Researcher: The site centres on a distinctive serine, the one in the Asp-Ser-Leu motif where carrier domains typically receive their phosphopantetheine arm. The target is a carrier domain-containing protein from Streptomycetaceae, and the design is an 88-residue minibinder.

Target sequence: MPVTAYPGLVAFIADKAEIPIEEVDPERTLEDLSLDSLTLIEIALYIQRAYGIEVPEGDLVLGQKLSEWAAYLDERSGR

Starting design: SPAEKRRLLRLLERLYIDQRAEYRRELRELKRRLREAEGGDEEEEEEEEEGGMSPAERLRYKIRKLKRKIARLPYRYPVIRAEILSAQ

A model of the two together, with the target as the first chain:
Amino acid sequence: MPVTAYPGLVAFIADKAEIPIEEVDPERTLEDLSLDSLTLIEIALYIQRAYGIEVPEGDLVLGQKLSEWAAYLDERSGR
Amino acid sequence: SPAEKRRLLRLLERLYIDQRAEYRRELRELKRRLREAEGGDEEEEEEEEEGGMSPAERLRYKIRKLKRKIARLPYRYPVIRAEILSAQ
Repeated sequence: MPVTAYPGLVAFIADKAEIPIEEVDPERTLEDLSLDSLTLIEIALYIQRAYGIEVPEGDLVLGQKLSEWAAYLDERSGR
Repeated sequence: SPAEKRRLLRLLERLYIDQRAEYRRELRELKRRLREAEGGDEEEEEEEEEGGMSPAERLRYKIRKLKRKIARLPYRYPVIRAEILSAQ
């Protein structure tokens, strides 16, 4: 699924990266957006709060594209 | 869950320590590159490049940005910790 199915997550990431939401390219990684490993925890907390999904420590990866995060959420939500 | 909170708190501490060390290593490398750019033959060539910055000016900009990231880490840490502790 494209990241457009998760507009709240995209907005959260745009805020953390301090860029306009329209500049969040789904083919970029969190690392490409200059986000650091502490942001991974912030994202995990957001995901649990917004979607009710617990993100195990092993799934917190800076090198994963935003589109892959969307696919991850689809898989964990049973979509 | 209490077990998940404990795991996240330990992860936060680990990531904070590792990220701080990584930023400090990067800062040392940028400072080394800046010394080379400024120390080569006493005076650097002033070349106008895209954006109007010389190589040394670009390095100084990167150093300032990285110093800011390092300075912000200790303020980010307690906020994230509080978020973990207050999570439902």

Modeller: That serine is the target's S37, beginning a helix with exposed L38, I41 and L45. The target's acidic D36, E42, E54 and E57 lie around this greasy strip, which the binder faces with two helices. All structures and binding changes here are computational predictions, not observations. Each step is compared with the working design, the best so far, and every replacement is in the binder.

Researcher: Sort E4Q+R72Y+L73E+R76Y into one of three bins: stronger binder, weaker binder, or no change.

Modeller: Predicted weaker, by a lot. On the second helix, R76 loses salt bridges to target D36 and E42, though tyrosine still hydrogen-bonds to E42. Y72 gives up the bridge to target E18, and E73 puts an acid near target L38. Making this face more negative against an acidic partner probably outweighs Q4's new hydrogen bond to the target's V55 backbone.

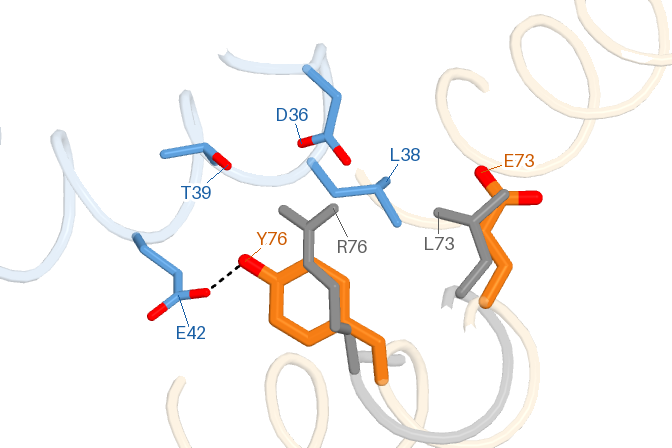
R76Y and L73E near target D36, L38, T39 and E42, with old side chains gray, new ones orange and target residues blue. Here and below, any dashes link polar atoms that lie close in one sampled model; some don't hold up in repeat predictions, and the text doesn't count them.

Researcher: Is binding better after L15M+Y16R+Y23H, or not?

Modeller: Not; it's predicted to be much worse. All three lie on the first helix. M15 adds contact with target L38, but R16 leaves that leucine, and H23 only grazes target D36, where tyrosine makes a hydrogen bond. The binder's Q19 also trades its bonds to target S37 for bonding to D36. No single replacement can be blamed.

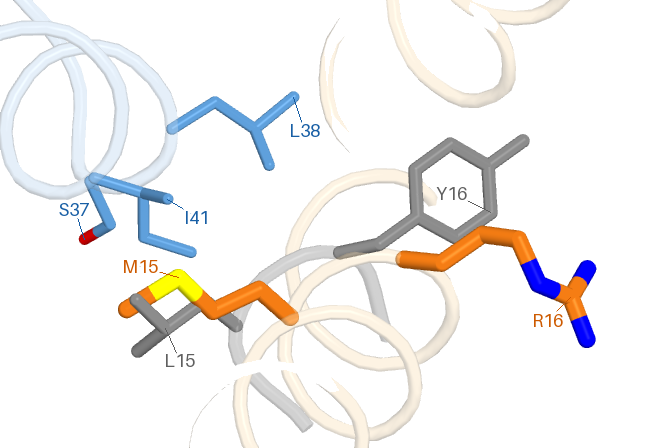
L15M and Y16R near target S37, L38 and I41.

Researcher: Does Q19D improve complementarity with the target?

Modeller: No, modelled binding is about unchanged. Aspartate keeps the hydrogen bonds to target S37 and adds the backbone of L38. Exposed backbone amides at the start of a helix suit a carboxylate, but repulsion from target D36 may cancel the benefit. The starting design stays.

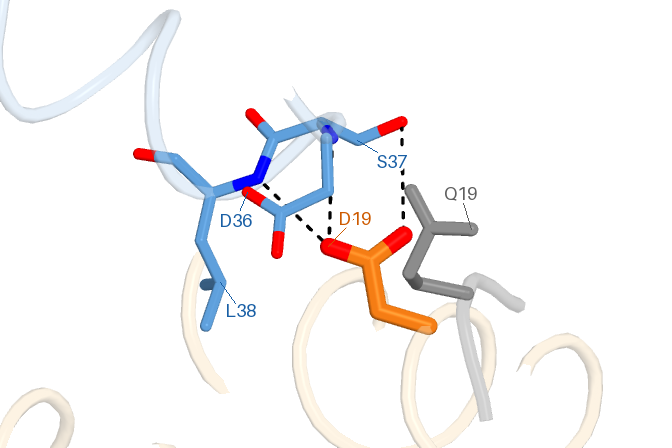
Q19D beside target D36, S37 and L38.

Researcher: Quick question: does A87L make the binder bind better?

Modeller: Yes, predicted binding goes up. Just past the second helix, alanine hardly reaches target L45, whereas leucine rests against both L45 and Q48. The longer side chain likely covers more of the hydrophobic strip. This becomes the working design.

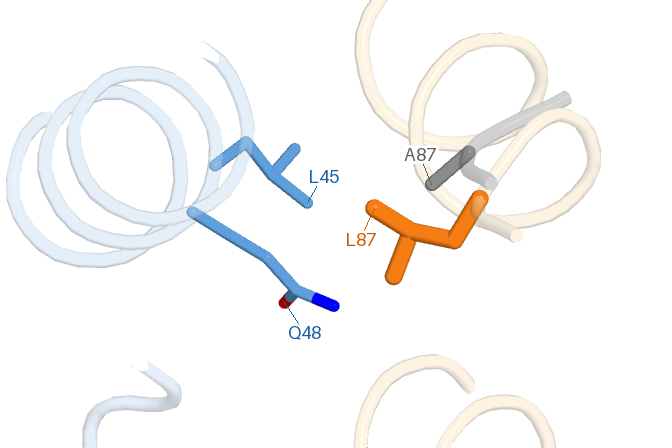
A87L beside target L45 and Q48.

Researcher: Would E4A+L12Q+Y16S+S86G disrupt binding?

Modeller: Yes, severely in the prediction, and the binder finds no reliable placement. In the working design, L12 and Y16 cover target I41 and L38, E4 touches target E54, and S86 hydrogen-bonds to target R49. Putting polar side chains over the hydrophobic strip is a plausible cause, but there are no trustworthy new contacts to check.

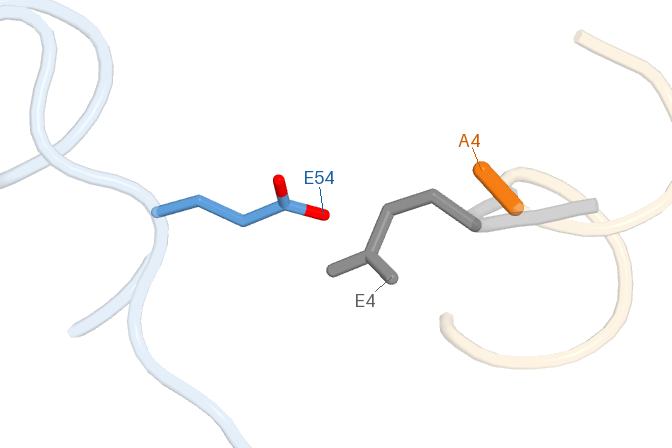
E4A near target E54, with the variant laid onto the earlier design's pose.

Researcher: Assess whether R14Y+L15Q+Q19A damages binding.

Modeller: It does; computed binding suffers. Y14 drops arginine's salt bridge to target E57, and A19 cannot hydrogen-bond to target S37. Q15 picks up bonds to that serine, but brings a polar amide against target L38 and I41, apparently too little compensation.

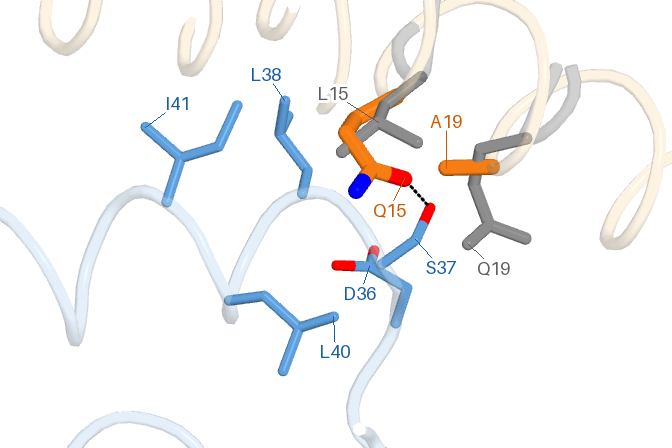
L15Q and Q19A near target D36, S37, L38 and I41.

Researcher: Which bin for R72K: stronger, weaker, or no change?

Modeller: No real change is predicted. Lysine preserves the salt bridge from the second helix to target E18, so either positive side chain seems to serve. The working design keeps R72.

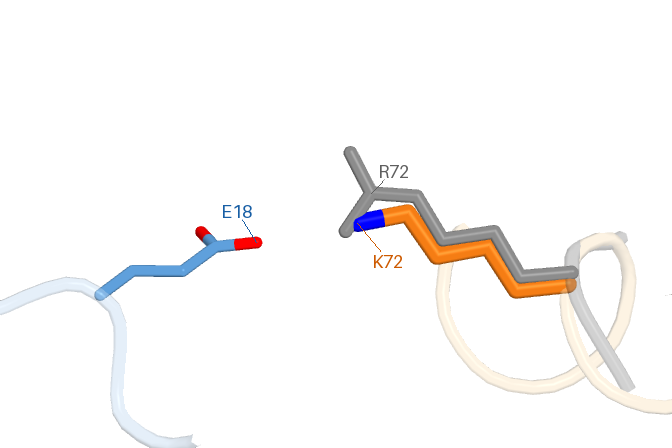
R72K beside target E18.

Researcher: Is binding better after L12R+Q19H+I80M, or not?

Modeller: It's expected to be far worse, with no dependable bound arrangement. Beforehand, L12 and I80 close on target I41 from opposite helices, while Q19 holds target S37. A charge at 12, a ring at 19 and a more flexible chain at 80 could each unsettle that fit.

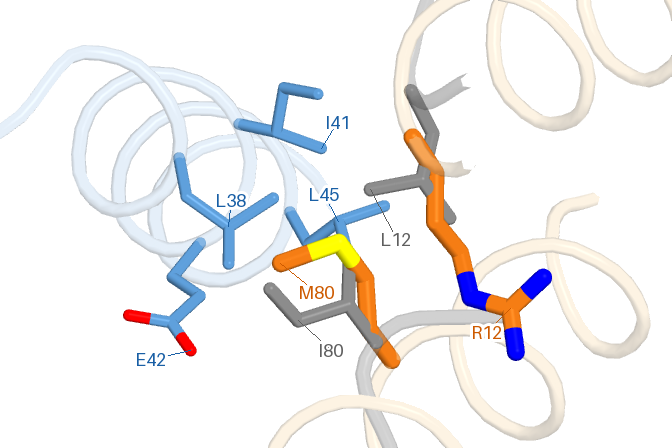
I80M and L12R near target L38, I41, E42 and L45.

Researcher: Does E4Y+R7Y+L11N+R76H improve complementarity?

Modeller: No, modelled binding worsens. The tyrosines on the first helix reach the backbone of target V55 and E57. However, N11 loses leucine's contact with target I41, and H76 offers target D36 and E42 hydrogen bonds in place of salt bridges. Extra contacts at the edge may not repay losses nearer the centre.

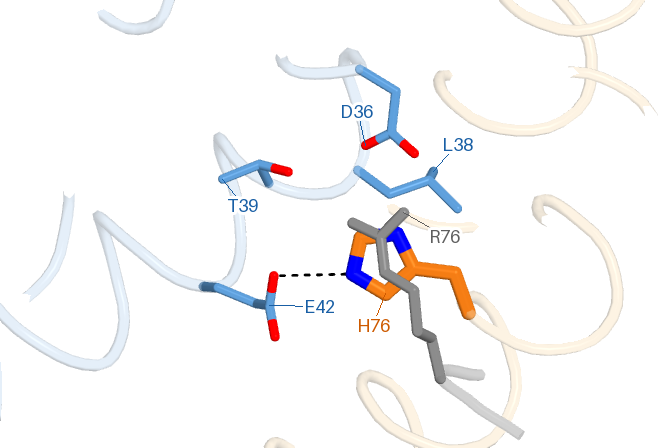
R76H near target D36, L38, T39 and E42.

Researcher: Does L11W+Q19D+E42D+K69N make it bind better?

Modeller: Yes, predicted binding rises, and all four carry forward. W11 keeps leucine's contacts with target I41 and E57 and spreads its broad ring onto L40 and A44. D19 again engages the backbone of target S37 and L38. The binder's own D42, in a loop, and N69, on the second helix, make no lasting contact. Since Q19D alone is neutral, tryptophan is the likeliest contributor, though it isn't isolated.

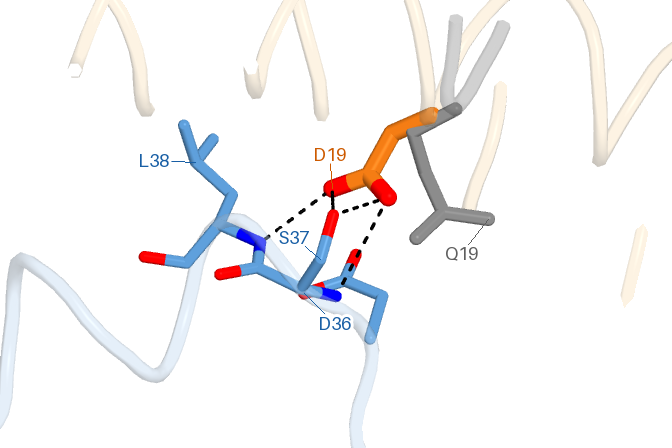
Q19D beside target D36, S37 and L38.

Researcher: Would W11L+D19Q+N69K+L87A disrupt binding?

Modeller: Yes, the model has binding weakening. This restores the starting sequence except for the binder's D42. L11 no longer reaches target L40 or A44, Q19 misses the target's L38 backbone, and A87 leaves target Q48. That fits the idea that bulk at 11 and 87 is useful.

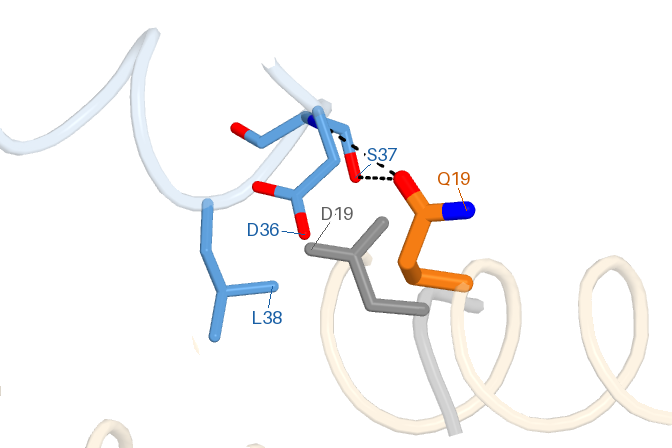
D19Q beside target D36, S37 and L38.

Researcher: Assess whether E4Q+L15A+R76K damages binding.

Modeller: It doesn't; predicted binding improves, giving a new working design. Q4 removes a negative charge beside target E54 and hydrogen-bonds to target Q48. A15 touches only target S37, while the binder's Y16 regains contact with target L38. K76 still pairs with target D36 and bonds to T39, but lets go of E42. Relieved repulsion or a closer fit might explain the gain, though E4Q also appears in the unfavourable first step.

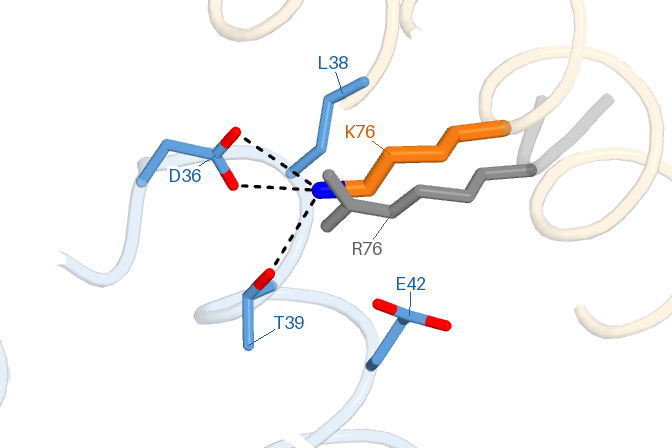
R76K near target D36, L38, T39 and E42.

Researcher: Stronger, weaker, or no change for R7H+R14H+Y16W+Y77D?

Modeller: Much weaker, as modelled. The arginines form salt bridges to target E54 and E57; the mostly neutral histidines manage hydrogen bonds to E57 instead. W16 still meets target L38, but D77 adds an acid near it, and the binder's L73 and I80 slip off target L38 and I41 respectively. Both charge pairing and packing probably suffer.

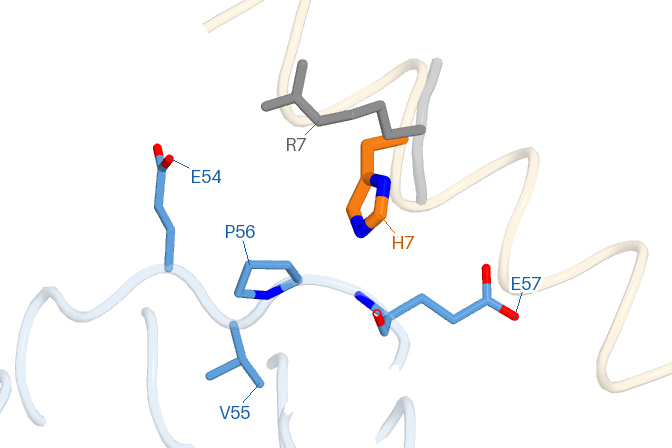
R7H beside target E54, V55, P56 and E57.

Researcher: Is binding better after W11E+A15Q+Y77V+I80Y, or not?

Modeller: Not. The prediction is far worse and settles on no convincing complex. Glutamate replaces the ring covering target L40, I41, A44 and P56, putting an acid near target E57. Larger residues at 15 and 80 might also crowd the target's helix, but these are inferences from the old contacts alone.

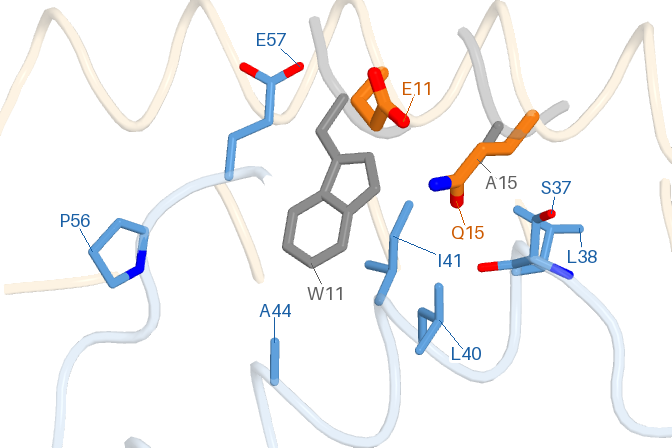
W11E and A15Q near target S37, L40, I41, A44, P56 and E57.

Researcher: Does E83R improve complementarity?

Modeller: No, computed binding hardly moves. Late in the second helix, arginine turns repulsion with target E42 into a salt bridge, but it also approaches the target's positive K16. The two effects may offset each other, and E83 stays.

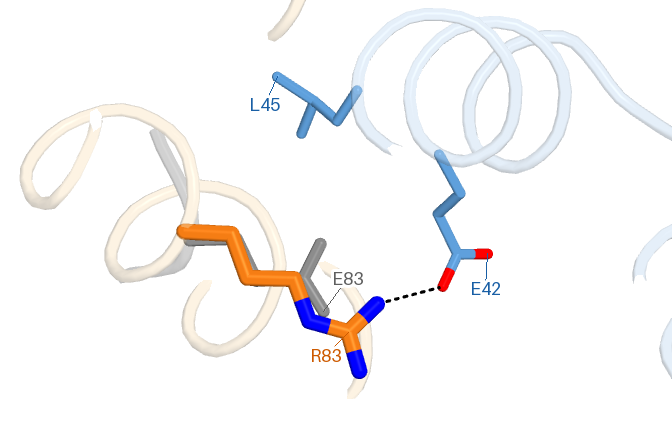
E83R near target E42 and L45.

Researcher: Does L8D+Y23H+L87V make it bind better?

Modeller: No, predicted binding stays about the same. L8 only brushes target L45, so D8 has little to lose. H23 keeps the hydrogen bond to target D36 this time, and V87 touches target Q48 instead of L45. The binder's K76 switches from target D36 to E42, and D19 loses its bond to the target's S37 side chain while holding the backbone. The set is tolerated but not adopted.

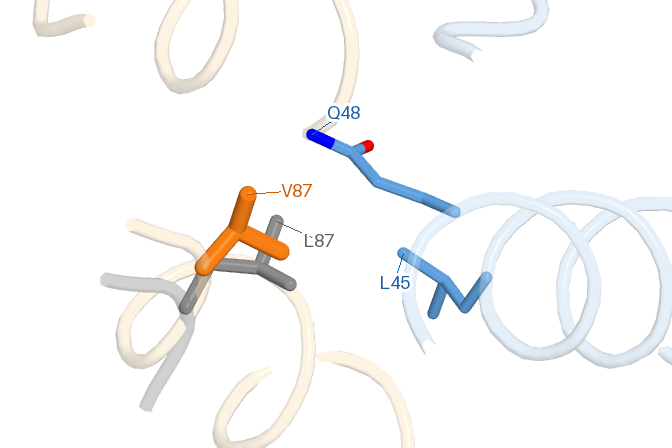
L87V beside target L45 and Q48.

Researcher: Would K76L+E83D+L87V disrupt binding?

Modeller: No, binding looks largely undisturbed in the model. Yet L76 gives up lysine's contacts with target D36, L38 and T39, and V87 scarcely reaches target L45. The shorter D83 no longer sits close to target E42, which might compensate, but the contacts don't really explain the result. A charge at 76 appears dispensable here. The working design stands.

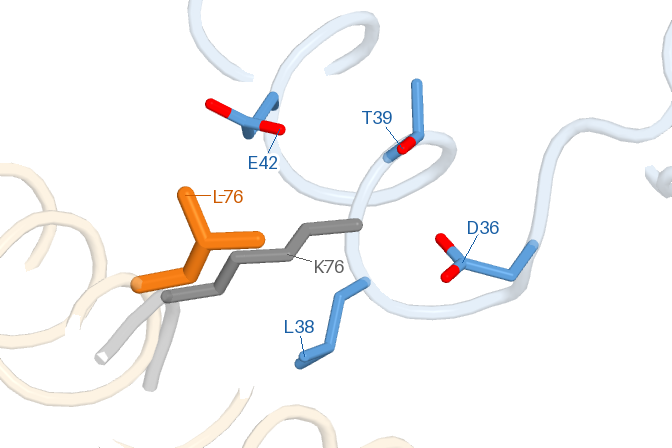
K76L near target D36, L38, T39 and E42.

Researcher: Assess whether R14K damages binding.

Modeller: It doesn't; predicted binding is stable. Lysine maintains the salt bridge to target E57, suggesting that charge matters more than arginine's shape there. With nothing gained, R14 remains.

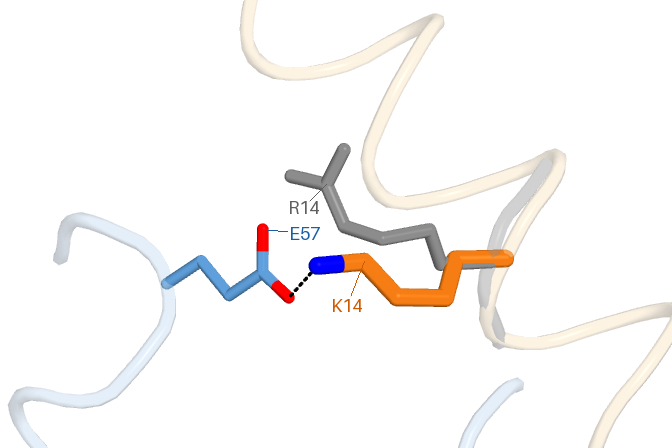
R14K beside target E57.

Researcher: Sort Q4R+R14K+A15G+D19K: stronger, weaker, or no change?

Modeller: Far weaker, by prediction. R4 retains glutamine's contacts, and R14K alone is neutral. K19 gains a salt bridge to target D36 but abandons the hydrogen bonds to S37 and L38, while G15 loses packing and may loosen the first helix. The binder's R7, Y16 and Y23 also lose interactions with target E54, L38 and D36. Pairing with D36 seems a poor trade for engaging the backbone beside it.

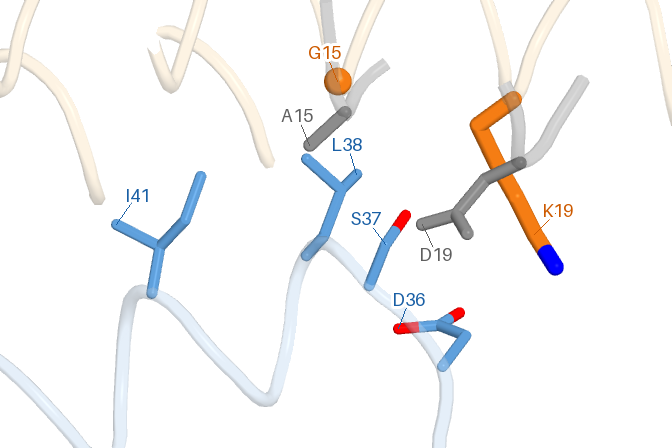
D19K and A15G near target D36, S37, L38 and I41.

Researcher: Which design comes out best overall?

Modeller: The one from step twelve, carrying E4Q+L11W+L15A+Q19D+E42D+K69N+R76K+A87L. It is predicted to bind far better than the start, with a confidently modelled interface.

Final design: SPAQKRRLLRWLERAYIDDRAEYRRELRELKRRLREAEGGDDEEEEEEEEGGMSPAERLRYKIRKLKRNIARLPYKYPVIRAEILSLQ

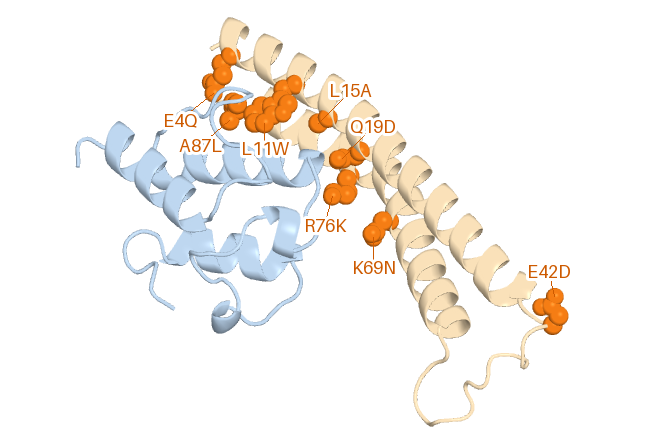
The whole final complex, with the target pale blue, the binder pale orange and side chains that differ from the start as orange spheres.

Researcher: What does this target want from a binder?

Modeller: The predictions favour hydrophobic cover along its exposed helix: a broad ring at binder position 11 over target L40, I41 and A44, with L12, Y16, L73, I80 and I84 along the strip. Leucine at 87 extends that cover to target L45 and is the only replacement to give a predicted gain alone, though valine is tolerated in combination.

At target S37, they favour a hydrogen-bond acceptor at binder 19, aspartate or glutamine, with room for alanine at 15 and tyrosine or histidine at 23 to meet target D36. Facing target E54 and E57, they favour neutral glutamine at 4 and positive residues at 7 and 14. Lysine suits 76, although its salt bridge seems optional.

The changes to avoid, judged only from combined replacements, are polar or charged residues at 11 and 12, alanine, histidine or lysine at 19, aromatics at 76, replacing I80, and new acids at 73 or 77. An added salt bridge is no guarantee of better predicted binding.